The target is thioredoxin domain-containing protein 17 from Cyclophyllidea, an order of tapeworms, and the binder is a small designed protein of two helices joined by a loop.

Target sequence: MPAKQIYVRSHKEIEEKLEEIFASNGGQKVILLLEGSTDMTGESWNKACQEVETLLEPLLNSASEKTVFLMAEVGNEEAWRDEANFFKKHAIYKLTAIPTLFSFTGPESVAKRLDGPACLDKDALTEFFK
Starting binder, the first parent: GAAFDRILDRLEARIEREAARNQSGRLPDWERRRVLVILDRIEELVERNPSPDSARLKRRIRAIRRSL

Modelled complex:
């Protein structure tokens, strides 16, 4: 059974989902993707964000049902270029690039992360999902 | 009108491409949920910009939503 896949709309929803998942004590592994927002045609303004979605698909299909995948958007290009962007300033995320992947072991505990170009390295992605 | 149809044409083309790439022939759950949010935003804009095409555009949006 493939990974459970969730789209979250805001940082508050990310926090709510992390709390919910880890409170269940189900032995879940949580992977979060932060990437640029899509426009009304479903296209991302950032090429790497478009590419990572393709690379992730087989990994998500082969991951165990203990894996929960969360996808969240950090904003359009204007919002991302703003140095006050929530995800750039936040103590946990401290984004310097997108896409970025996080592996959580608790609601505020990050075990692994891959930043920007590393997310497009198939070997790094495969290792990240282990 | 024509602007909304062009937006919807491109969205449907992307849905088709992404669905075809997936072994199931359907969008991944996270992407399906994202498309539903996009469709809600498009419908809101159609409602805020009334035209002779409004009813047809809403029917088209509804049909896309049902196909997901």
């Amino acid at each position: 059974m493939p990974a459970k896949q969730i789209y979250v709309r805001s940082h508050k929803e990310i926090e709510e989902k992390l709390e919910e998942i880890f409170a269940s004590n189900g032995g879940q592994k949580v992977i979060l993707l932060l990437e640029g927002s899509t426009d009304m045609t479903g296209e991302s303004w950032n090429k790497a964000c478009q590419e990572v979605e393709t690379l992730l698909e087989p990994l998500l299909n082969s991951a165990s049902e203990k894996t929960v995948f969360l996808m969240a958007e950090v904003g359009n290009e204007e919002a991302w270029r703003d140095e006050a962007n929530f995800f750039k300033k936040h103590a946990i995320y401290k984004l310097t690039a997108i896409p970025t992947l996080f592996s959580f072991t608790g609601p505020e505990s990050v075990a692994k992360r891959l930043d920007g170009p590393a997310c497009l390295d198939k070997d790094a992605l495969t290792e990240f999902f282990k | 009108g024509a602007a909304f149809d062009r937006i919807l044409d491109r969205l449907e083309a992307r849905i088709e491409r992404e669905a075809a790439r997936n072994q199931s022939g359907r969008l991944p759950d996270w992407e399906r949920r994202r498309v539903l949010v996009i469709l809600d935003r498009i419908e809101e804009l159609v409602e805020r910009n009334p035209s002779p095409d409004s009813a047809r555009l809403k029917r088209r949006i509804r049909a896309i939503r049902r196909s997901l």

Every structure, ranking and contact described here is computed by a model; nothing has been measured in an assay.

Problem: The first variant joins Q23L, in the loop between the binder's helices, with I42R, in helix 2. One edit makes a polar side chain greasy; the other makes a greasy one positively charged. Does the variant rank above or below the parent?

Solution: It ranks far lower, so the parent stays. In the parent, binder Ile42 packs against target Met40, while binder Gln23 only grazes target Glu57. With both edits in place, the model no longer settles on a reliable placement, so there are no new contacts to read. Putting a charge where a greasy side chain met Met40 is a plausible cause, but the two edits were not separated.

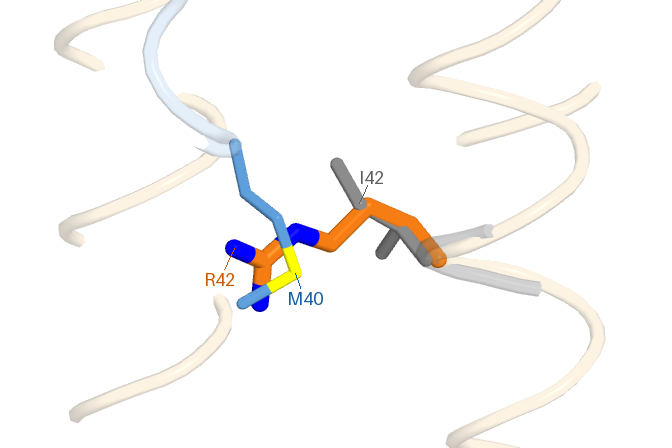
Close-up of I42R laid onto the parent's pose, with the old side chain gray, the new one orange and target Met40 blue. These views use one predicted model apiece and draw its polar contacts as dashes; the text follows the consensus of the predictions, so the two can differ.

Problem: D29P and W30F are neighbors at the start of helix 2. The first brings in rigid proline, and the second trades one aromatic ring for a smaller one. What happens to the ranking?

Solution: The variant falls far below the parent and is dropped. Trp30 packs on target Gln5, Glu53, Phe69 and Met71. Phe30 keeps the last three and adds Leu60, but loses Gln5, which Pro29 now packs against. Binder Arg34 also gives up its packing on Met71. These modest shifts don't account for so large a drop. Proline's rigidity may disturb the helix start, though the pair cannot prove it.

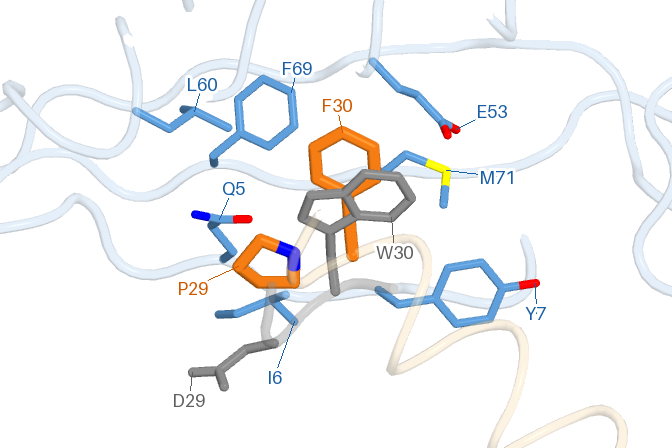
Close-up of D29P and W30F beside target Gln5, Ile6, Tyr7, Glu53, Leu60, Phe69 and Met71.

Problem: Next come N22H, in the loop, and D29Y, at the start of helix 2. Both put a larger, ring-bearing side chain on the binder. Is bigger better here?

Solution: No, this variant ranks lower, and the parent is unchanged. Oddly, the contacts look richer. Asn22 packs on target Glu57, and His22 does the same while adding a hydrogen bond to it. Asp29 has only slight contact with target Gln5, whereas Tyr29 packs on it and its backbone forms a hydrogen bond there. Nothing in the contacts explains the loss, a reminder that more of them need not mean a better predicted binder.

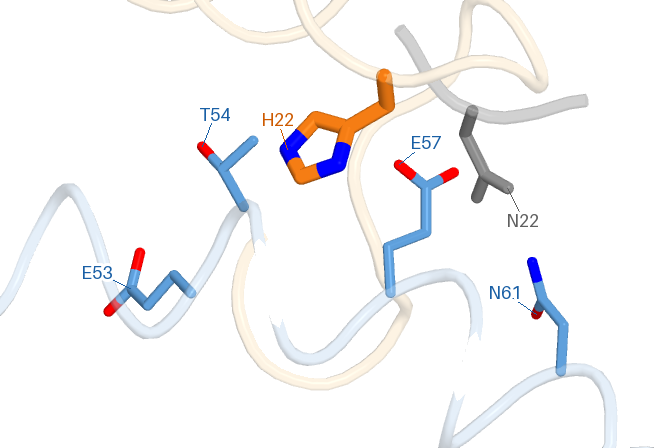
Close-up of N22H near target Glu53, Thr54, Glu57 and Asn61.

Problem: E31Q and R33Q, both in helix 2, each replace a charged side chain with neutral, polar glutamine. One removes a negative charge, the other a positive one. Which way does the ranking move?

Solution: Up: the variant ranks higher and becomes the parent, so both edits carry forward. Glu31 sat near target Glu53, negative beside negative; Gln31 stays loosely in place without the charge. Arg33 packed on target Tyr7, while the side chain of Gln33 hydrogen-bonds to the target's backbone at Gln5 and Tyr7. Arg34 loses its packing on Met71, evidently an affordable cost. Relief from like charges probably helps, but the share due to each edit is unknown.

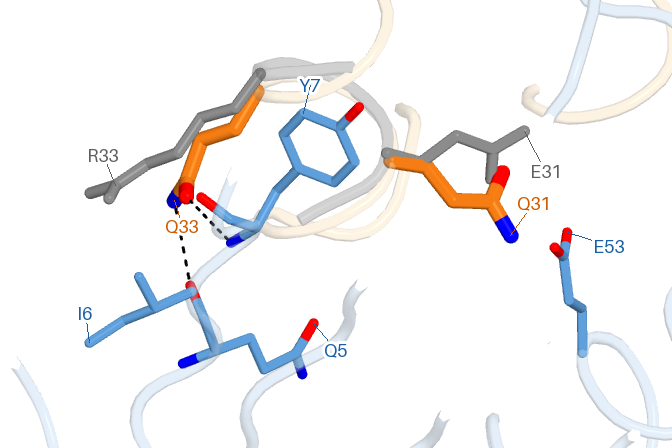
Close-up of E31Q and R33Q beside target Gln5, Ile6, Tyr7 and Glu53.

Problem: W30F appears again, now on the new parent and paired with P28M in the loop just before helix 2. The loop loses a proline and gains a long, flexible, greasy side chain. Does this combination help?

Solution: The variant ranks higher, and both edits are kept in the new parent. Pro28 had only a slight contact with target Gln5; Met28 packs on Glu53 and Glu57. Phe30 holds all four of tryptophan's packing partners, and its backbone adds a hydrogen bond to Gln5. Nearby, the backbones of binder Gln23 and Ser24 now hydrogen-bond to target Glu57. On the debit side, binder Glu18 comes close to Glu53, and Arg14 stops packing on Glu43. Phenylalanine evidently suits position 30 in this setting, though the gain belongs to the pair.

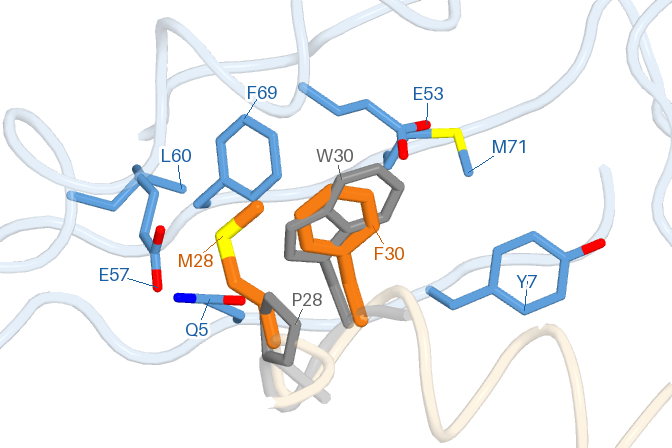
Close-up of P28M and W30F beside target Gln5, Tyr7, Glu53, Glu57, Leu60, Phe69 and Met71.

Problem: I7S, in helix 1, shrinks a greasy side chain to a small polar one. F30R, in helix 2, replaces an aromatic ring with a positive charge, on a target that shows several glutamates. Is the trade worthwhile?

Solution: It isn't; the variant ranks far lower, and the parent remains. Arg30 does form a salt bridge with target Glu53 and a hydrogen bond to Gln5, and it still packs on Gln5, Phe69 and Met71. Meanwhile, Ser7 all but loses the packing that Ile7 had on Met40, and Ser24 loses its hydrogen bonds to Glu57. A likely reading is that a charge fits poorly beside greasy Phe69 and Met71, but I7S may share the blame.

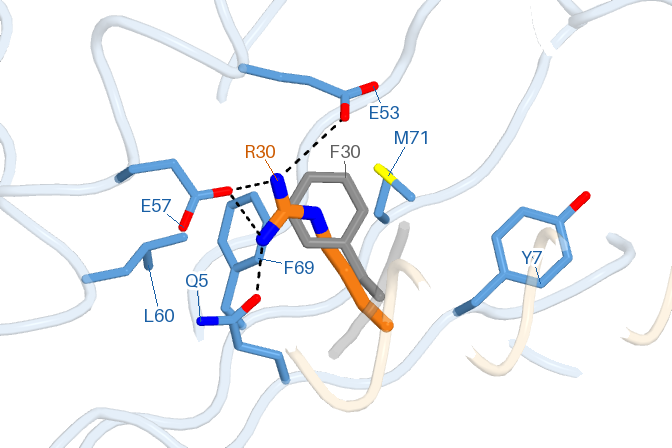
Close-up of F30R beside target Gln5, Tyr7, Glu53, Glu57, Leu60, Phe69 and Met71.

Problem: F30L and R34L place leucine at two positions one helical turn apart. The first keeps the side chain greasy but gives up the ring; the second gives up a positive charge. Can leucine stand in for both?

Solution: Not as a pair: the variant ranks far lower and is set aside. In the parent, Phe30 packs on target Gln5, Glu53, Phe69 and Met71, while Arg34 packs on Tyr7 and Met71 and makes salt bridges with Glu35 and Glu53. In the variant the binder sits differently on the target, and neither leucine keeps a lasting contact. Leucine cannot pair with those glutamates, which may contribute, but the loss of the ring is not isolated.

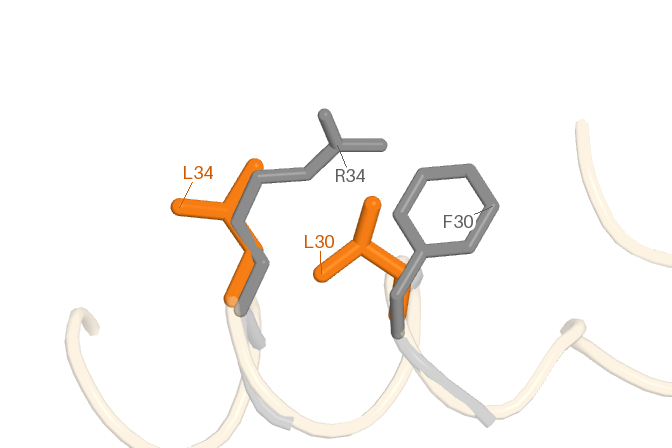
Close-up of F30L and R34L with the old binder laid onto the new pose; no target residue is close enough to be drawn.

Problem: I7L and R14T both lie in helix 1. One only reshapes a greasy side chain; the other replaces a long positive one with a short polar one. Higher or lower?

Solution: Higher, and the variant becomes the parent with both edits aboard. Leu7 keeps the packing on target Met40 and reaches Thr41 too. Arg14 used its side chain to hydrogen-bond to the backbone of Gly42 and to Gln50, and it packed on Gly42. Thr14 still packs on Gly42 and hydrogen-bonds to the backbone of Thr41 instead. A short polar side chain seems to be enough beside this loop, though the credit is shared.

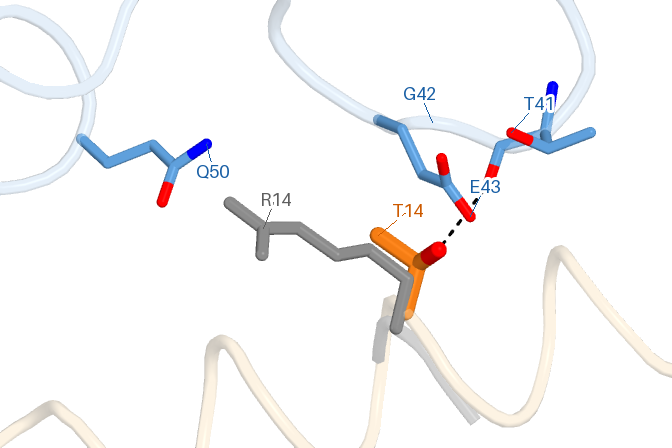
Close-up of R14T beside target Thr41, Gly42, Glu43 and Gln50.

Problem: D29E lengthens an acidic side chain at the start of helix 2, and R34Q removes a positive charge further along. Does the charge at position 34 matter on its own terms?

Solution: The variant ranks level with the parent, which is retained. Glu29 repeats what Asp29 did, packing on target Gln5 with a backbone hydrogen bond to it. Arg34 packed on Tyr7, Thr38 and Met71 and bridged to Glu35 and Glu53. Gln34 keeps only the Tyr7 packing but hydrogen-bonds to Thr38 and Glu73. Polar contacts may therefore make up for the lost charge, something leucine could not offer.

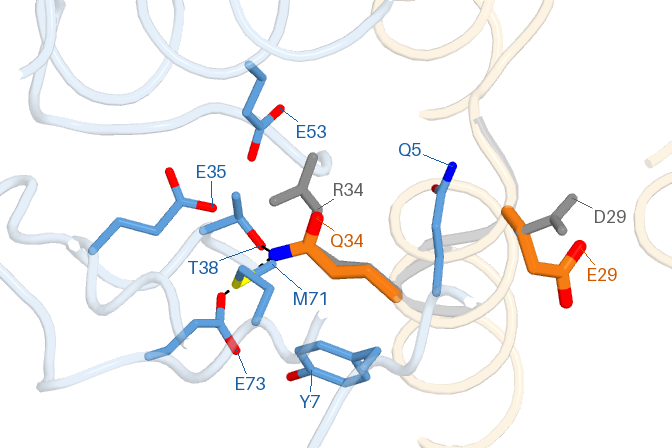
Close-up of D29E and R34Q beside target Gln5, Tyr7, Glu35, Thr38, Glu53, Met71 and Glu73.

Problem: R41T and I42V trim two adjacent side chains toward the end of helix 2. How much does their bulk count?

Solution: Very little, it seems: the ranking hardly moves, and the parent stands. Thr41 packs on target Met40 as Arg41 did, and Val42 brushes Met40 as lightly as Ile42. Similar contacts fit a similar ranking, and position 42 remains greasy throughout.

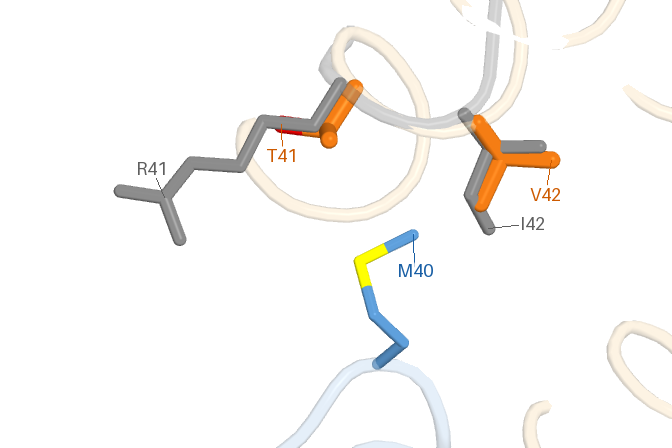
Close-up of R41T and I42V beside target Met40.

Problem: E16A and R21A cut two charged side chains in helix 1 back to alanine. Is anything lost?

Solution: Nothing noticeable; the variant matches the parent and replaces nothing. Residue 16 has no lasting contact with the target before or after. Arg21 hydrogen-bonds to target Gln50, while Ala21 merely grazes Thr54. That hydrogen bond appears to add little to the predicted binding.

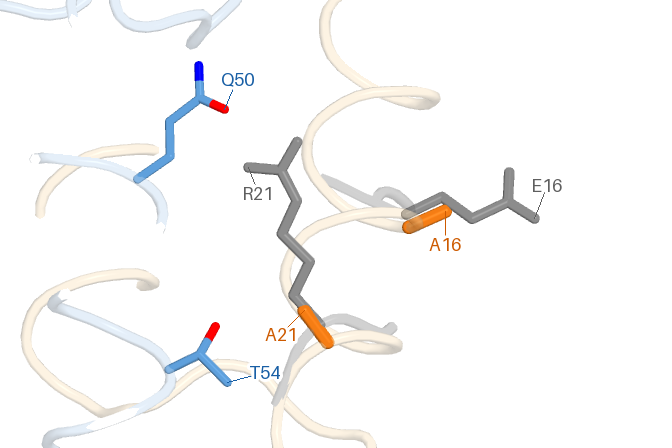
Close-up of E16A and R21A near target Gln50 and Thr54.

Problem: L11Q makes a greasy position in helix 1 polar, and E18T removes a negative charge from the same helix. Do the two changes shift the ranking?

Solution: There is no clear change, so the parent holds. Leu11 packs on target Thr41, but Gln11 only skims Thr41 and Gly42. Glu18 lies near Glu53, an unfavorable pairing of like charges, and Thr18 makes no steady contact. A small loss and a small relief could cancel, but the contacts cannot confirm that.

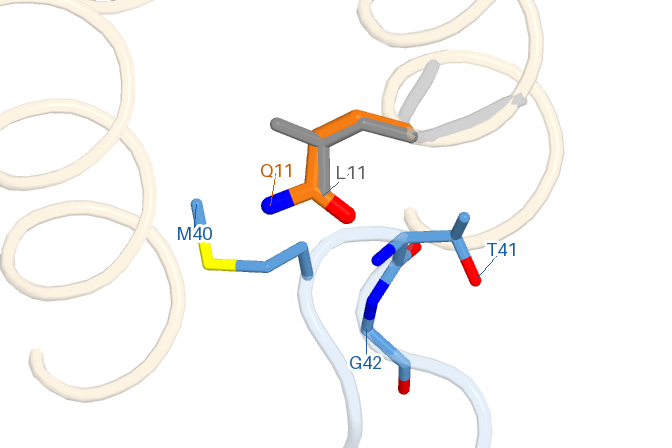
Close-up of L11Q beside target Met40, Thr41 and Gly42.

Problem: M28S swaps the loop's long greasy side chain for a tiny polar one, while R41E reverses a charge in helix 2. What does the model make of them together?

Solution: It places the variant about even with the parent, which is kept. Met28 packs on target Glu53 and Glu57; Ser28 has just faint contact with Gln5 and Glu57. Arg41 packs on Met40, whereas Glu41 forms a salt bridge with target Arg9, a sensible match of opposite charges. Phe30 also gains packing on Leu60, and Leu45 on Met40. These gains may offset what methionine gave.

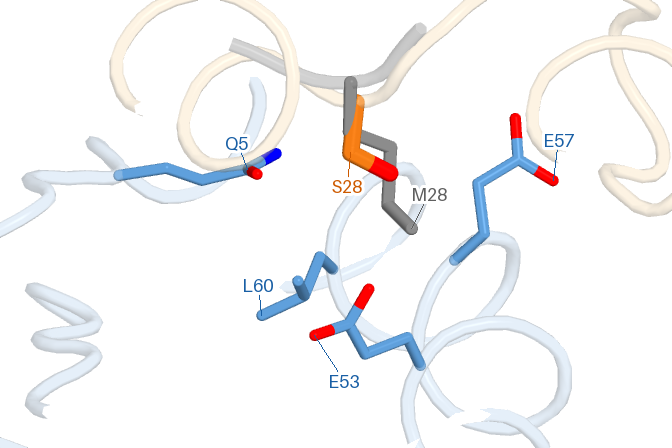
Close-up of M28S beside target Gln5, Glu53, Glu57 and Leu60.

Problem: E18D shortens an acidic side chain, and R21P puts a proline near the end of helix 1. Does the helix end tolerate it?

Solution: Apparently so, since the variant ranks about the same; the parent is not replaced. Asp18 moves out of Glu53's neighborhood and lightly touches Gln50. Pro21 packs on Thr54 in place of arginine's hydrogen bond to Gln50. Ser24 loses its hydrogen bonds to Glu57, while Gln23 gains one to Asn61. Losses and gains are mixed, in keeping with a flat result.

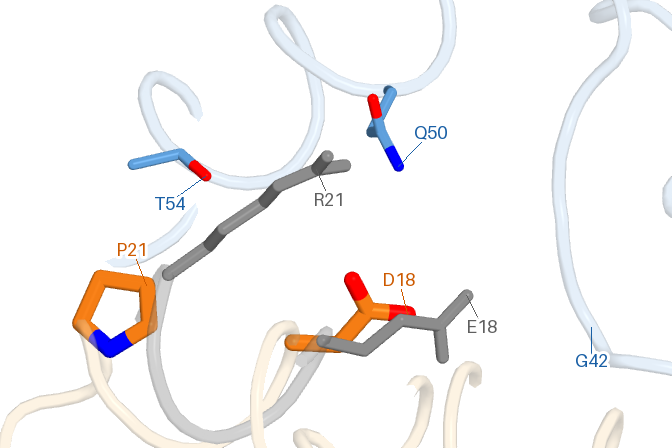
Close-up of E18D and R21P near target Gly42, Gln50 and Thr54.

Problem: A2T adds a small polar side chain near the start of helix 1, and L7I returns position 7 to the isoleucine of the starting design. Does undoing that edit cost anything?

Solution: Not visibly: the two designs rank together, and the parent keeps Leu7. Ile7 still packs on target Met40 but no longer on Thr41. Residue 2 has no steady contact either way. Leu45 gains packing on Met40 as Arg41 loses it. Leucine and isoleucine are both greasy and equal in size, so either seems to serve, which hints that R14T mattered more in the earlier gain.

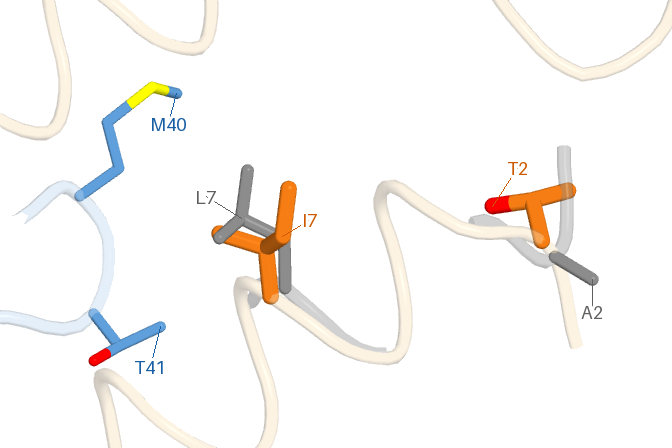
Close-up of A2T and L7I near target Met40 and Thr41.

Problem: V37A trims a greasy side chain in helix 2, and R41K exchanges one positive charge for another. Will the ranking notice?

Solution: Hardly; it comes out level, and the parent is unchanged. Val37 packs on target Tyr7 and Arg9, and Ala37 retains only Tyr7. Lys41 packs on Met40 just as Arg41 did. Binder Asp40 picks up a salt bridge with target Arg9, which may help to balance the smaller side chain.

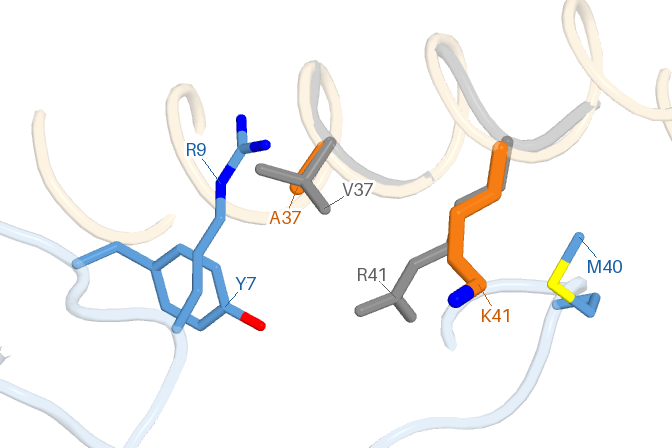
Close-up of V37A and R41K beside target Tyr7, Arg9 and Met40.

Problem: R21A is tried with a new partner, A3I, which enlarges a greasy side chain near the start of helix 1. Does either edit find a use?

Solution: Neither shows one, as the variant ranks alongside the parent and brings no replacement. Residue 3 has no steady target contact as alanine or isoleucine. Ala21 again swaps the hydrogen bond to Gln50 for a faint touch on Thr54. The outcome agrees with the earlier R21A variant: this arginine looks dispensable.

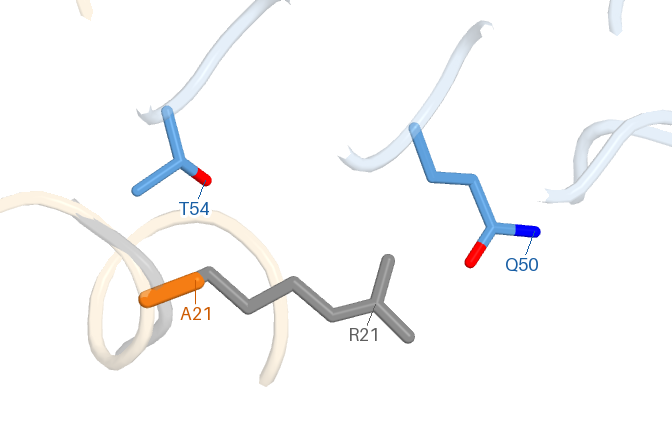
Close-up of R21A near target Gln50 and Thr54.

The overall best is therefore the parent that carries E31Q/R33Q, P28M/W30F and I7L/R14T. It is predicted to rank far above the starting design.

Final binder sequence: GAAFDRLLDRLEATIEREAARNQSGRLMDFQRQRVLVILDRIEELVERNPSPDSARLKRRIRAIRRSL

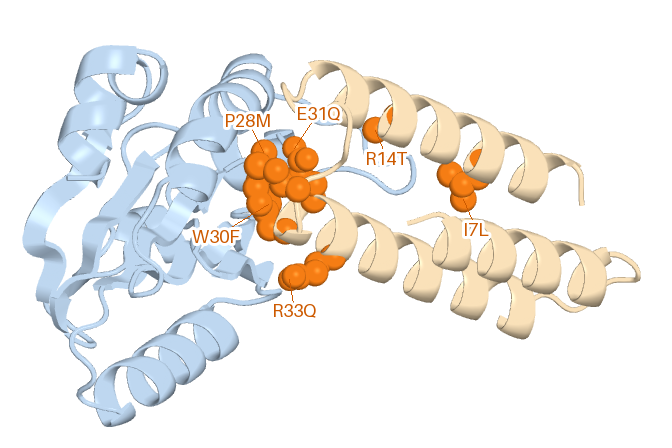
The whole final complex, with the target pale blue, the binder pale orange and the side chains that differ from the start shown as orange spheres.

What does this target want from a binder? The predictions favor an aromatic side chain at position 30, against target Gln5, Glu53, Phe69 and Met71. Phenylalanine does well there, while the variants with arginine or leucine fall far, though each carried a second edit. Position 34 should be able to make polar contacts: arginine and glutamine rank alike, and leucine appears only in a failed pair. Glutamines at 31 and 33 suit the strand and nearby Glu53, but they were tested only together.

Around Met40, greasy side chains are favored at 7 and 42. Leucine or isoleucine serves at 7, and isoleucine or valine at 42; serine at 7 and arginine at 42 occur only in variants that drop sharply. Threonine at 14 fits the loop near Thr41 and Gly42. At 29, aspartate or glutamate is the safer choice, since proline and tyrosine both appear in lower-ranked variants.

Other positions are forgiving. Residue 41 accepts arginine, lysine, threonine or glutamate, and changes at 11, 16, 18, 21, 28 and 37 leave the final parent's ranking about where it was. The main things to avoid are a charge buried among the target's greasy residues, a greasy side chain where its glutamates need a polar partner, and the assumption that extra contacts guarantee a better prediction.